Student: A glycine, its backbone exposed between a proline and a leucine, marks this site on a bacterial CENP-V/GFA domain-containing protein. What does the starting nanobody do there?

The target is MKLEGGCYCGNVRYVAEGDPAMKAQCHCRECQYITGGSPNMFMLMPSSGFRYTKGEPKQFSRSDLDNPVTREFCPNCGTHLLTRRPGLPPVIIKIGTLDDPAQFGEPQMAIFTVDKQSFHQIPQGVPAFERLPPRA

The nanobody is QVQLVESGGGLVQPGGRLRLSCAASGFDFNIESIQWYRQSPGTERELVAAILFFPKYTDYGDSVKGRFTISRDNAKTTVYLEMNSLKPEDTATYYCSAFSDDHEYWGRGTQVTVSS

Backbone model:
């Protein structure tokens, strides 16, 4: 599939091509900070199919953590575009930045529900895990 | 002790093939991903291929797409890099890295030389 997206002000734009490795919602506290309190709806997209087509994001990583994630956001409007996690080769696209968010469809799972707030919703029929799914 | 051991390197003619192995041992936690990198003298380290164990995902650098394949064995202790249609520009030291429990581990590398 081909995704196009960018920040709210239009200064940073991207394209992401390929098949999503996963579509999910994350309830962890870190995700709540970046979404303003909602679950983070995200797609794992192949990094080889991803590129910025306009502008450059600013990056942030917590300096107090070992191997922190890197958060990329628009330096002008603050829109959080994606996260890169060490050891996770795909990029983590924030679906609110898609030109057509309907391309997300439905999450395949809900993760880190140990941090779920009472005002979060998990769609009926979507498997939920307190942390990550059990390994095979 | 945690170990990553690369093997299968060597000298091969252009158009040839090699299979590299990255054998993992001593890990207390599941390995999340393994990545192959390569480096020639005077160059920066280049991502060659990546495999993510969950969700299942593989990806490749542009210069090796269609020629190289990353896979893992059923016991999940060894990751392979099948290298076909080798070119002189594939000459490099090949390293594997693994992520487990938010830590990155590296092998010592294996030399691949593609020459007549």
């Amino acid at each position: 599939m081909k995704l196009e997206g960018g920040c709210y002000c239009g200064n940073v734009r991207y394209v992401a091509e390929g098949d999503p490795a996963m579509k999910a919602q994350c309830h962890c506290r870190e995700c709540q900070y970046i979404t303003g309190g909602s679950p983070n709806m995200f797609m794992l997209m192949p990094s080889s199919g991803f590129r910025y087509t306009k502008g450059e994001p600013k990056q942030f990583s917590r300096s107090d953590l070992d191997n922190p994630v890197t958060r990329e956001f628009c330096p002008n409007c603050g829109t959080h575009l994606l996260t890169r996690r060490p050891g996770l080769p795909p990029v983590i696209i924030k679906i609110g930045t898609l030109d057509d968010p309907a391309q997300f469809g439905e999450p395949q799972m809900a993760i880190f529900t140990v941090d779920k707030q009472s005002f979060h919703q998990i769609p009926q029929g979507v498997p939920a895990f307190e942390r990550l799914p059990p390994r095979a | 002790q945690v170990q990553l051991v690369e093997s299968g390197g060597g000298l091969v003619q252009p158009g040839g093939r090699l299979r590299l192995s990255c054998a993992a041992s001593g890990f207390d936690f599941n390995i999340e991903s393994i990545q192959w990198y390569r480096q020639s003298p005077g160059t920066e380290r280049e991502l060659v291929a990546a495999i993510l164990f969950f969700p299942k995902y593989t990806d490749y650098g542009d210069s090796v797409k269609g020629r190289f394949t990353i896979s893992r064995d059923n016991a999940k202790t060894t990751v392979y890099l099948e290298m076909n249609s080798l070119k002189p520009e594939d000459t490099a030291t090949y390293y594997c890295s693994a992520f487990s429990d938010d830590h990155e581990y590296w092998g010592r590398g294996t030399q691949v030389t593609v020459s007549s």

Tutor: Numbering each chain sequentially, binder S33 hydrogen-bonds to that glycine, target G87, while CDR2 covers nearby nonpolar residues. Every structure and effect here is computed, not measured. Each variant is compared with the parent sequence, the best so far.

Student: How should the binder variant E32F rank?

Tutor: Far below the parent in predicted binding. E32, in CDR1, has no steady contact, and the variant has no reliable pose, so contacts cannot explain this.

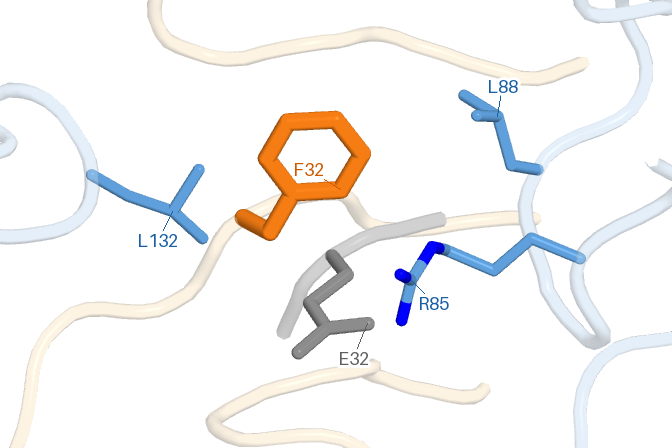
E32F beside target R85, L88 and L132, with the old side chain gray, the new orange and the target blue. In every panel, a dashed line is a polar contact in that particular model; only those that persist from model to model count as bonds in the text.

Student: Does N30W make the binder less effective?

Tutor: Yes, much less, as modelled. N30, in CDR1, rests against target R135; with tryptophan, the binder's placement becomes uncertain.

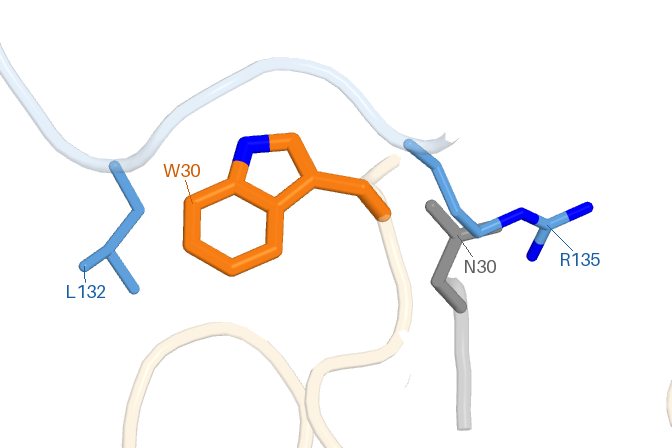
N30W near target L132 and R135.

Student: Does F54Y help or harm?

Tutor: It harms predicted binding. F54, in CDR2, lies against target M109 and P133. A hydroxyl may suit those nonpolar neighbors poorly, but no dependable pose emerges.

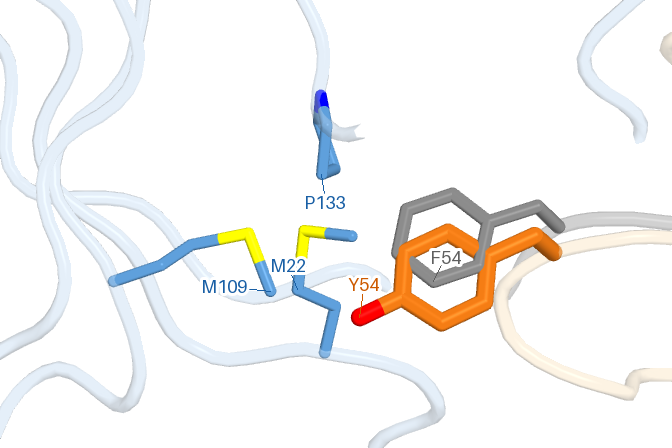
F54Y with target M22, M109 and P133.

Student: Is E32F/D101L/E104Q predicted to strengthen or weaken binding?

Tutor: To strengthen it, and this becomes the parent sequence. The pose shifts. F32 now meets target R85, G87 and L88. In CDR3, L101 touches R85, F112 and L132 and hydrogen-bonds to R85 through its backbone, where aspartate had no steady contact. Position 104 still grazes target N67, and binder Q35 gains a bond to G87's backbone. Replacing acids with nonpolar groups plausibly suits this patch, though E32F alone was unfavorable and no single substitution can take credit.

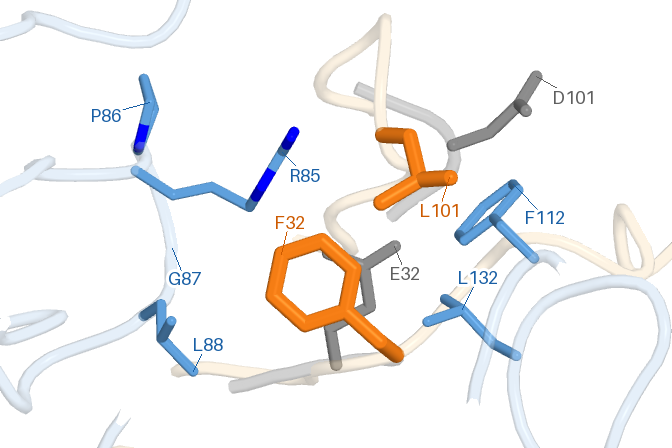
E32F and D101L among target R85, G87, L88, F112 and L132.

Student: Where does P55V/H103D rank?

Tutor: Above the parent in the predictions, so it carries forward. Locally, that is surprising: V55, in CDR2, gives up proline's packing on target A21, M22 and L44, and D103, in CDR3, trades a hydrogen bond with target D66 for a like charge nearby. However, binder F53 gains a backbone bond to target A136, and F54 reaches L44 and L88. Removing proline may let CDR2 settle differently.

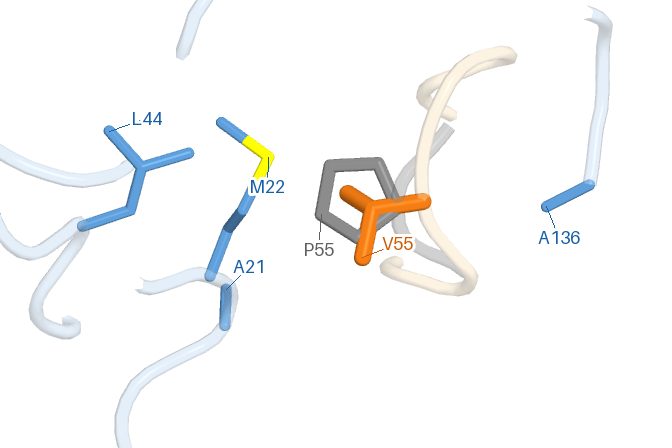
P55V with target A21, M22, L44 and A136.

Student: Is F32Y/Y57W/L101F a less effective binder?

Tutor: Yes, far less by prediction, with no trustworthy pose. It enlarges F32 and L101, both against target R85, and CDR2's Y57, against A21, P89 and P90. Crowding is possible, but its source is unclear.

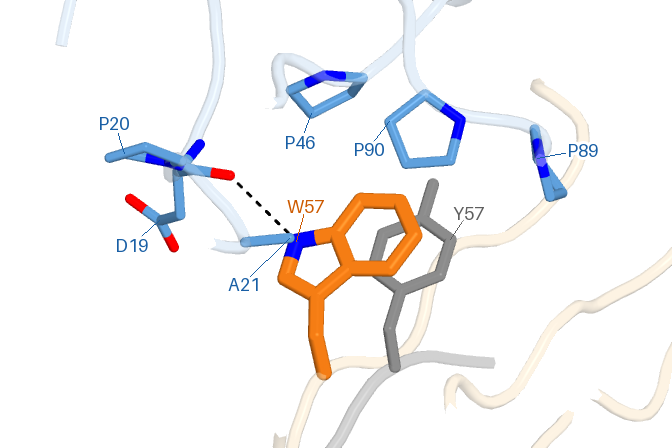
Y57W near target A21, P46, P89 and P90.

Student: Is D59E/F99M a help or a harm?

Tutor: A predicted harm. E59, in CDR2, adds a hydrogen bond to target S47. M99, in CDR3, keeps phenylalanine's contacts with P86 and G87 and adds N67, while binder Q35 stops packing against G87. A flat ring may cover this loop better, but the substitutions aren't separated.

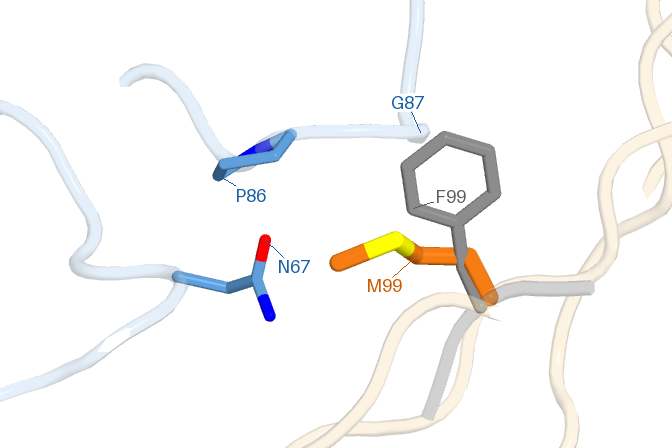
F99M with target N67, P86 and G87.

Student: Should Q35I/F54M/D103S strengthen or weaken binding?

Tutor: It is predicted to weaken it greatly, leaving the pose unresolved. Isoleucine cannot make Q35's side-chain hydrogen bond, and methionine replaces a ring nestled among target M22, L44, L88, L132 and P133. Either could outweigh removing the charge near D66.

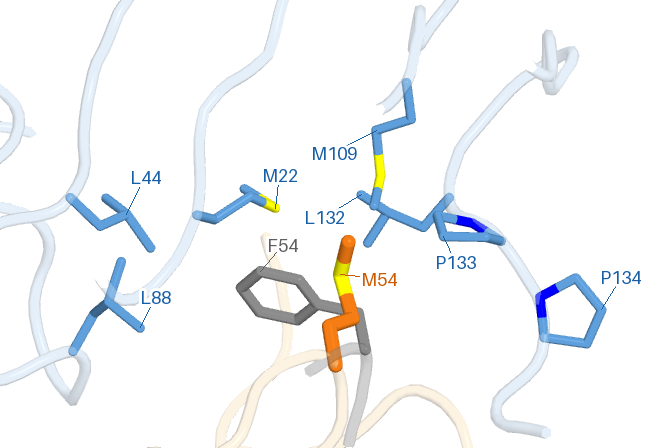
F54M among target M22, L44, L88, L132 and P133.

Student: How does F53L/F54W/F99S compare?

Tutor: It falls far below the parent in modelled binding. L53 preserves the contacts with target R135 and A136. W54 reaches M109 but loses L44 and L88, and little S99 loses P86. Poorer nonpolar coverage is a likely cause.

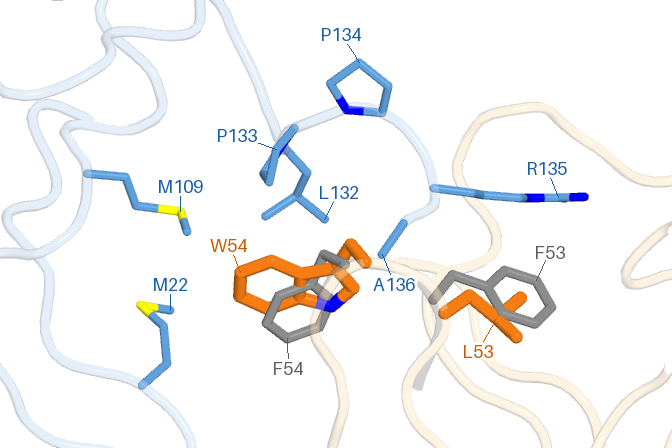
F54W and F53L with target M22, M109, P133, R135 and A136.

Student: Does F54Y make this parent less effective?

Tutor: Yes, in the prediction. Tyrosine leaves target M22, L44 and L88 and lies along L132 through R135. This single substitution suggests that the hollow disfavors a hydroxyl, which is costly to bury without a partner.

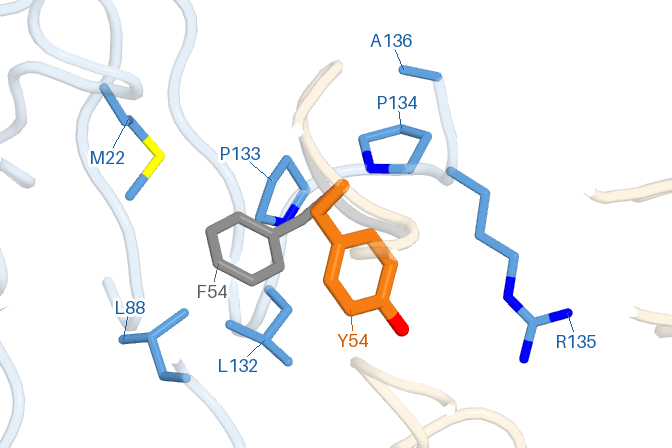
F54Y with target M22, L88, L132, P133 and R135.

Student: Does Y57F/D103N help or harm?

Tutor: Neither, really, as computed, so the parent stays. F57 keeps target A21, P89 and P90, suggesting that the hydroxyl is dispensable. N103 removes the like charge near D66 and only brushes N67, with no evident benefit.

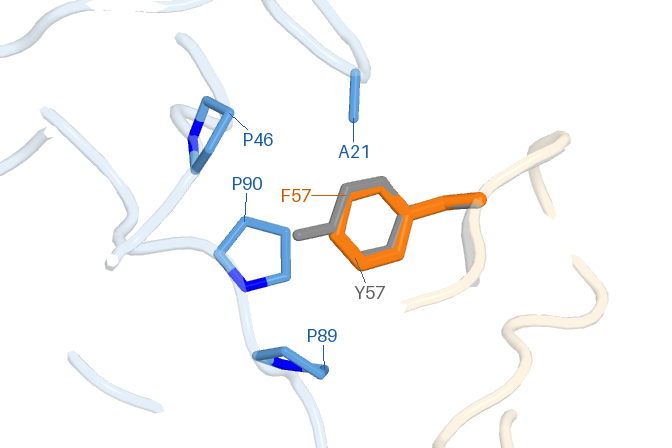
Y57F with target A21, P46, P89 and P90.

Student: Would Y57R strengthen binding or weaken it?

Tutor: It is predicted to weaken it sharply, with no convincing pose. Aromatic faces pack well on prolines like target P89 and P90; a flexible, charged arginine is probably a poor replacement.

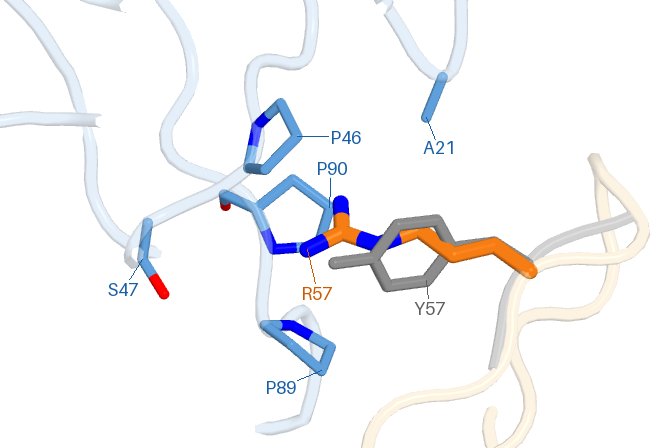
Y57R laid onto the parent's pose, near target A21, P46, P89 and P90.

Student: Where does N30L/F53Y/F54L stand?

Tutor: Far below the parent in predicted binding. L30 only skims target L132, Y53 loses the A136 bond and most contact with R135, and L54 retains just P133. The binder's hold on the hollow and the target's tail seems to loosen together.

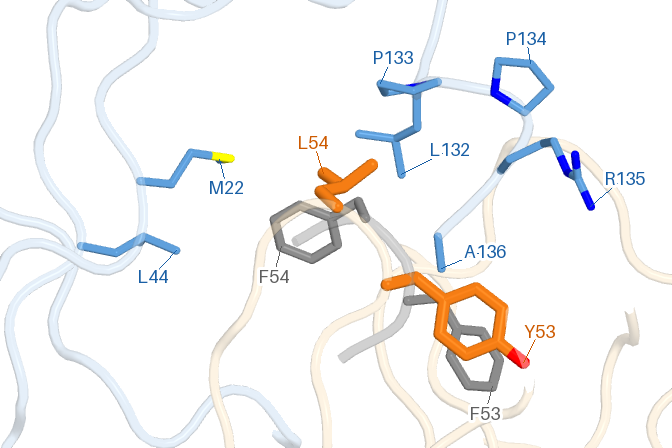
F54L and F53Y with target M22, L44, P133, R135 and A136.

Student: Does F53L/F99K reduce effectiveness?

Tutor: Yes, greatly, according to the prediction, and no credible pose remains. It removes rings from target R135 and from P86 and G87. Lysine also brings positive charge toward R85, a possible but unconfirmed cause.

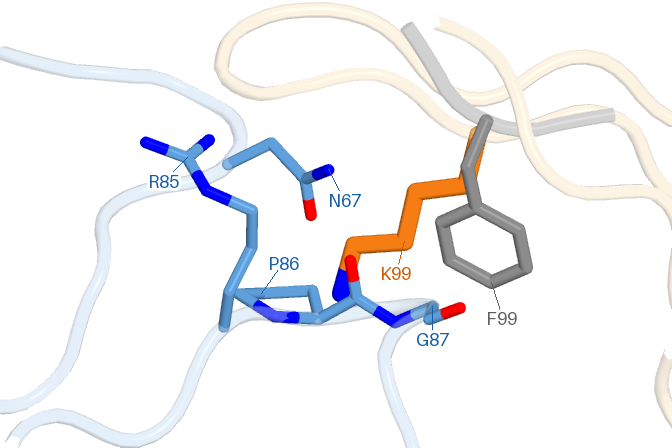
F99K laid onto the parent's pose, near target N67, R85, P86 and G87.

Student: Does Q35H/Y57W do good or harm?

Tutor: Neither; expected binding holds, and the parent stays. H35 preserves the bond to target G87 and touches P89, which binder D59 leaves. W57 keeps tyrosine's contacts, so tryptophan can fit here, at least alongside H35.

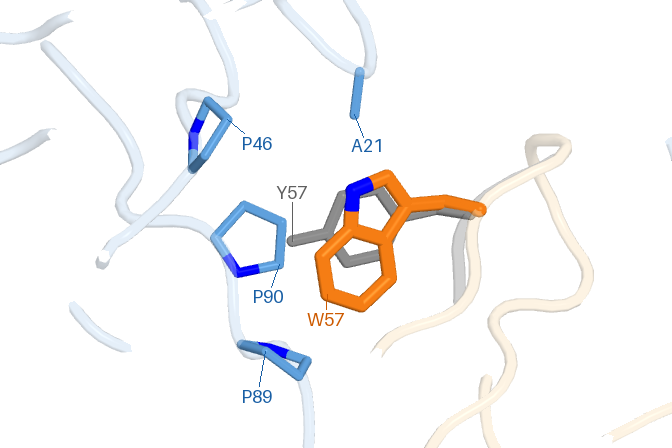
Y57W with target A21, P46, P89 and P90.

Student: Is D28T predicted to strengthen or weaken binding?

Tutor: To strengthen it, giving a new parent sequence. D28, in CDR1, has no steady contact, whereas T28 hydrogen-bonds through its backbone to target R135. In the binder's framework, T77 also bonds to R135, and R72's like charge is no longer close to it. Threonine may help by repositioning these neighbors.

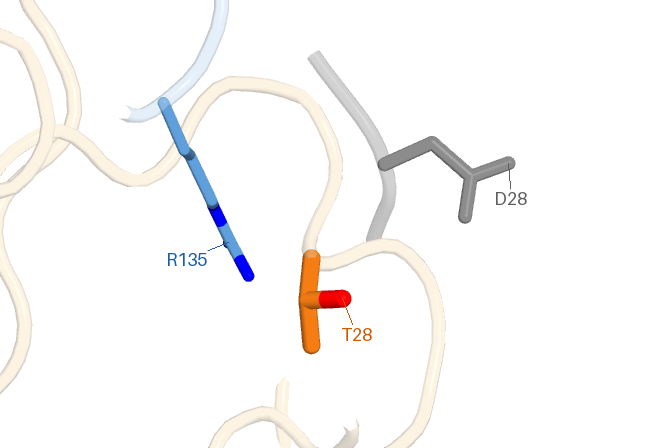
D28T beside target R135.

Student: How should N30W/F53L/S100D rank?

Tutor: About level in predicted binding, so the parent stays. W30 gains contact with target R131. L53 keeps the A136 bond but leaves R135, binder T77 loses its bond there, and D100, in CDR3, makes no steady contact. Gains and losses may cancel. N30W was very unfavorable in the starting design, so context matters.

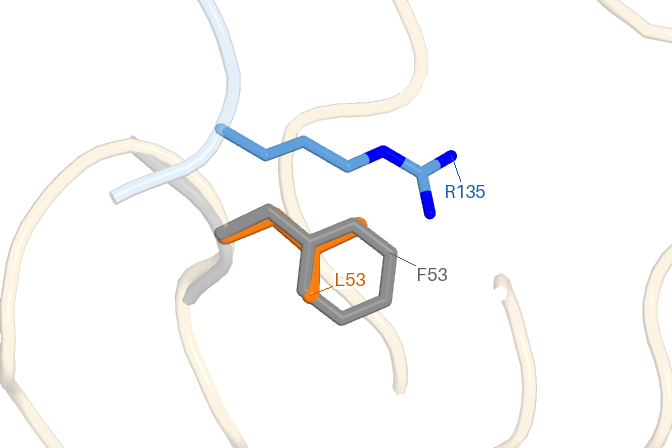
F53L beside target R135.

Student: Which design is best overall?

Tutor: D28T/E32F/P55V/D101L/H103D/E104Q, with a confidently modelled interface and far better predicted binding than the start.

Its sequence is QVQLVESGGGLVQPGGRLRLSCAASGFTFNIFSIQWYRQSPGTERELVAAILFFVKYTDYGDSVKGRFTISRDNAKTTVYLEMNSLKPEDTATYYCSAFSLDDQYWGRGTQVTVSS

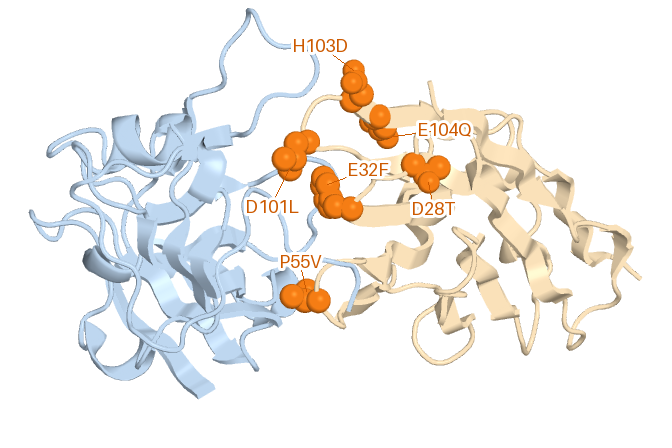
The final complex, with the target pale blue, the binder pale orange and side chains differing from the start as orange spheres.

Student: So what does this target want from a binder?

Tutor: The predictions favor phenylalanine at binder position 54, among target M22, L44, L88, L132 and P133, and an aromatic ring at 57 against P89 and P90. Around the target's R85 to L88 loop, they favor F32, F99 and L101, with glutamine or histidine at 35 bonding to G87, though that evidence comes from combined substitutions. At the target's tail, they favor threonine at 28 by R135 and a backbone bond from 53 to A136. They disfavor tyrosine at 54 and arginine at 57, and every variant that otherwise replaces F54 or F99 is also predicted to bind less well.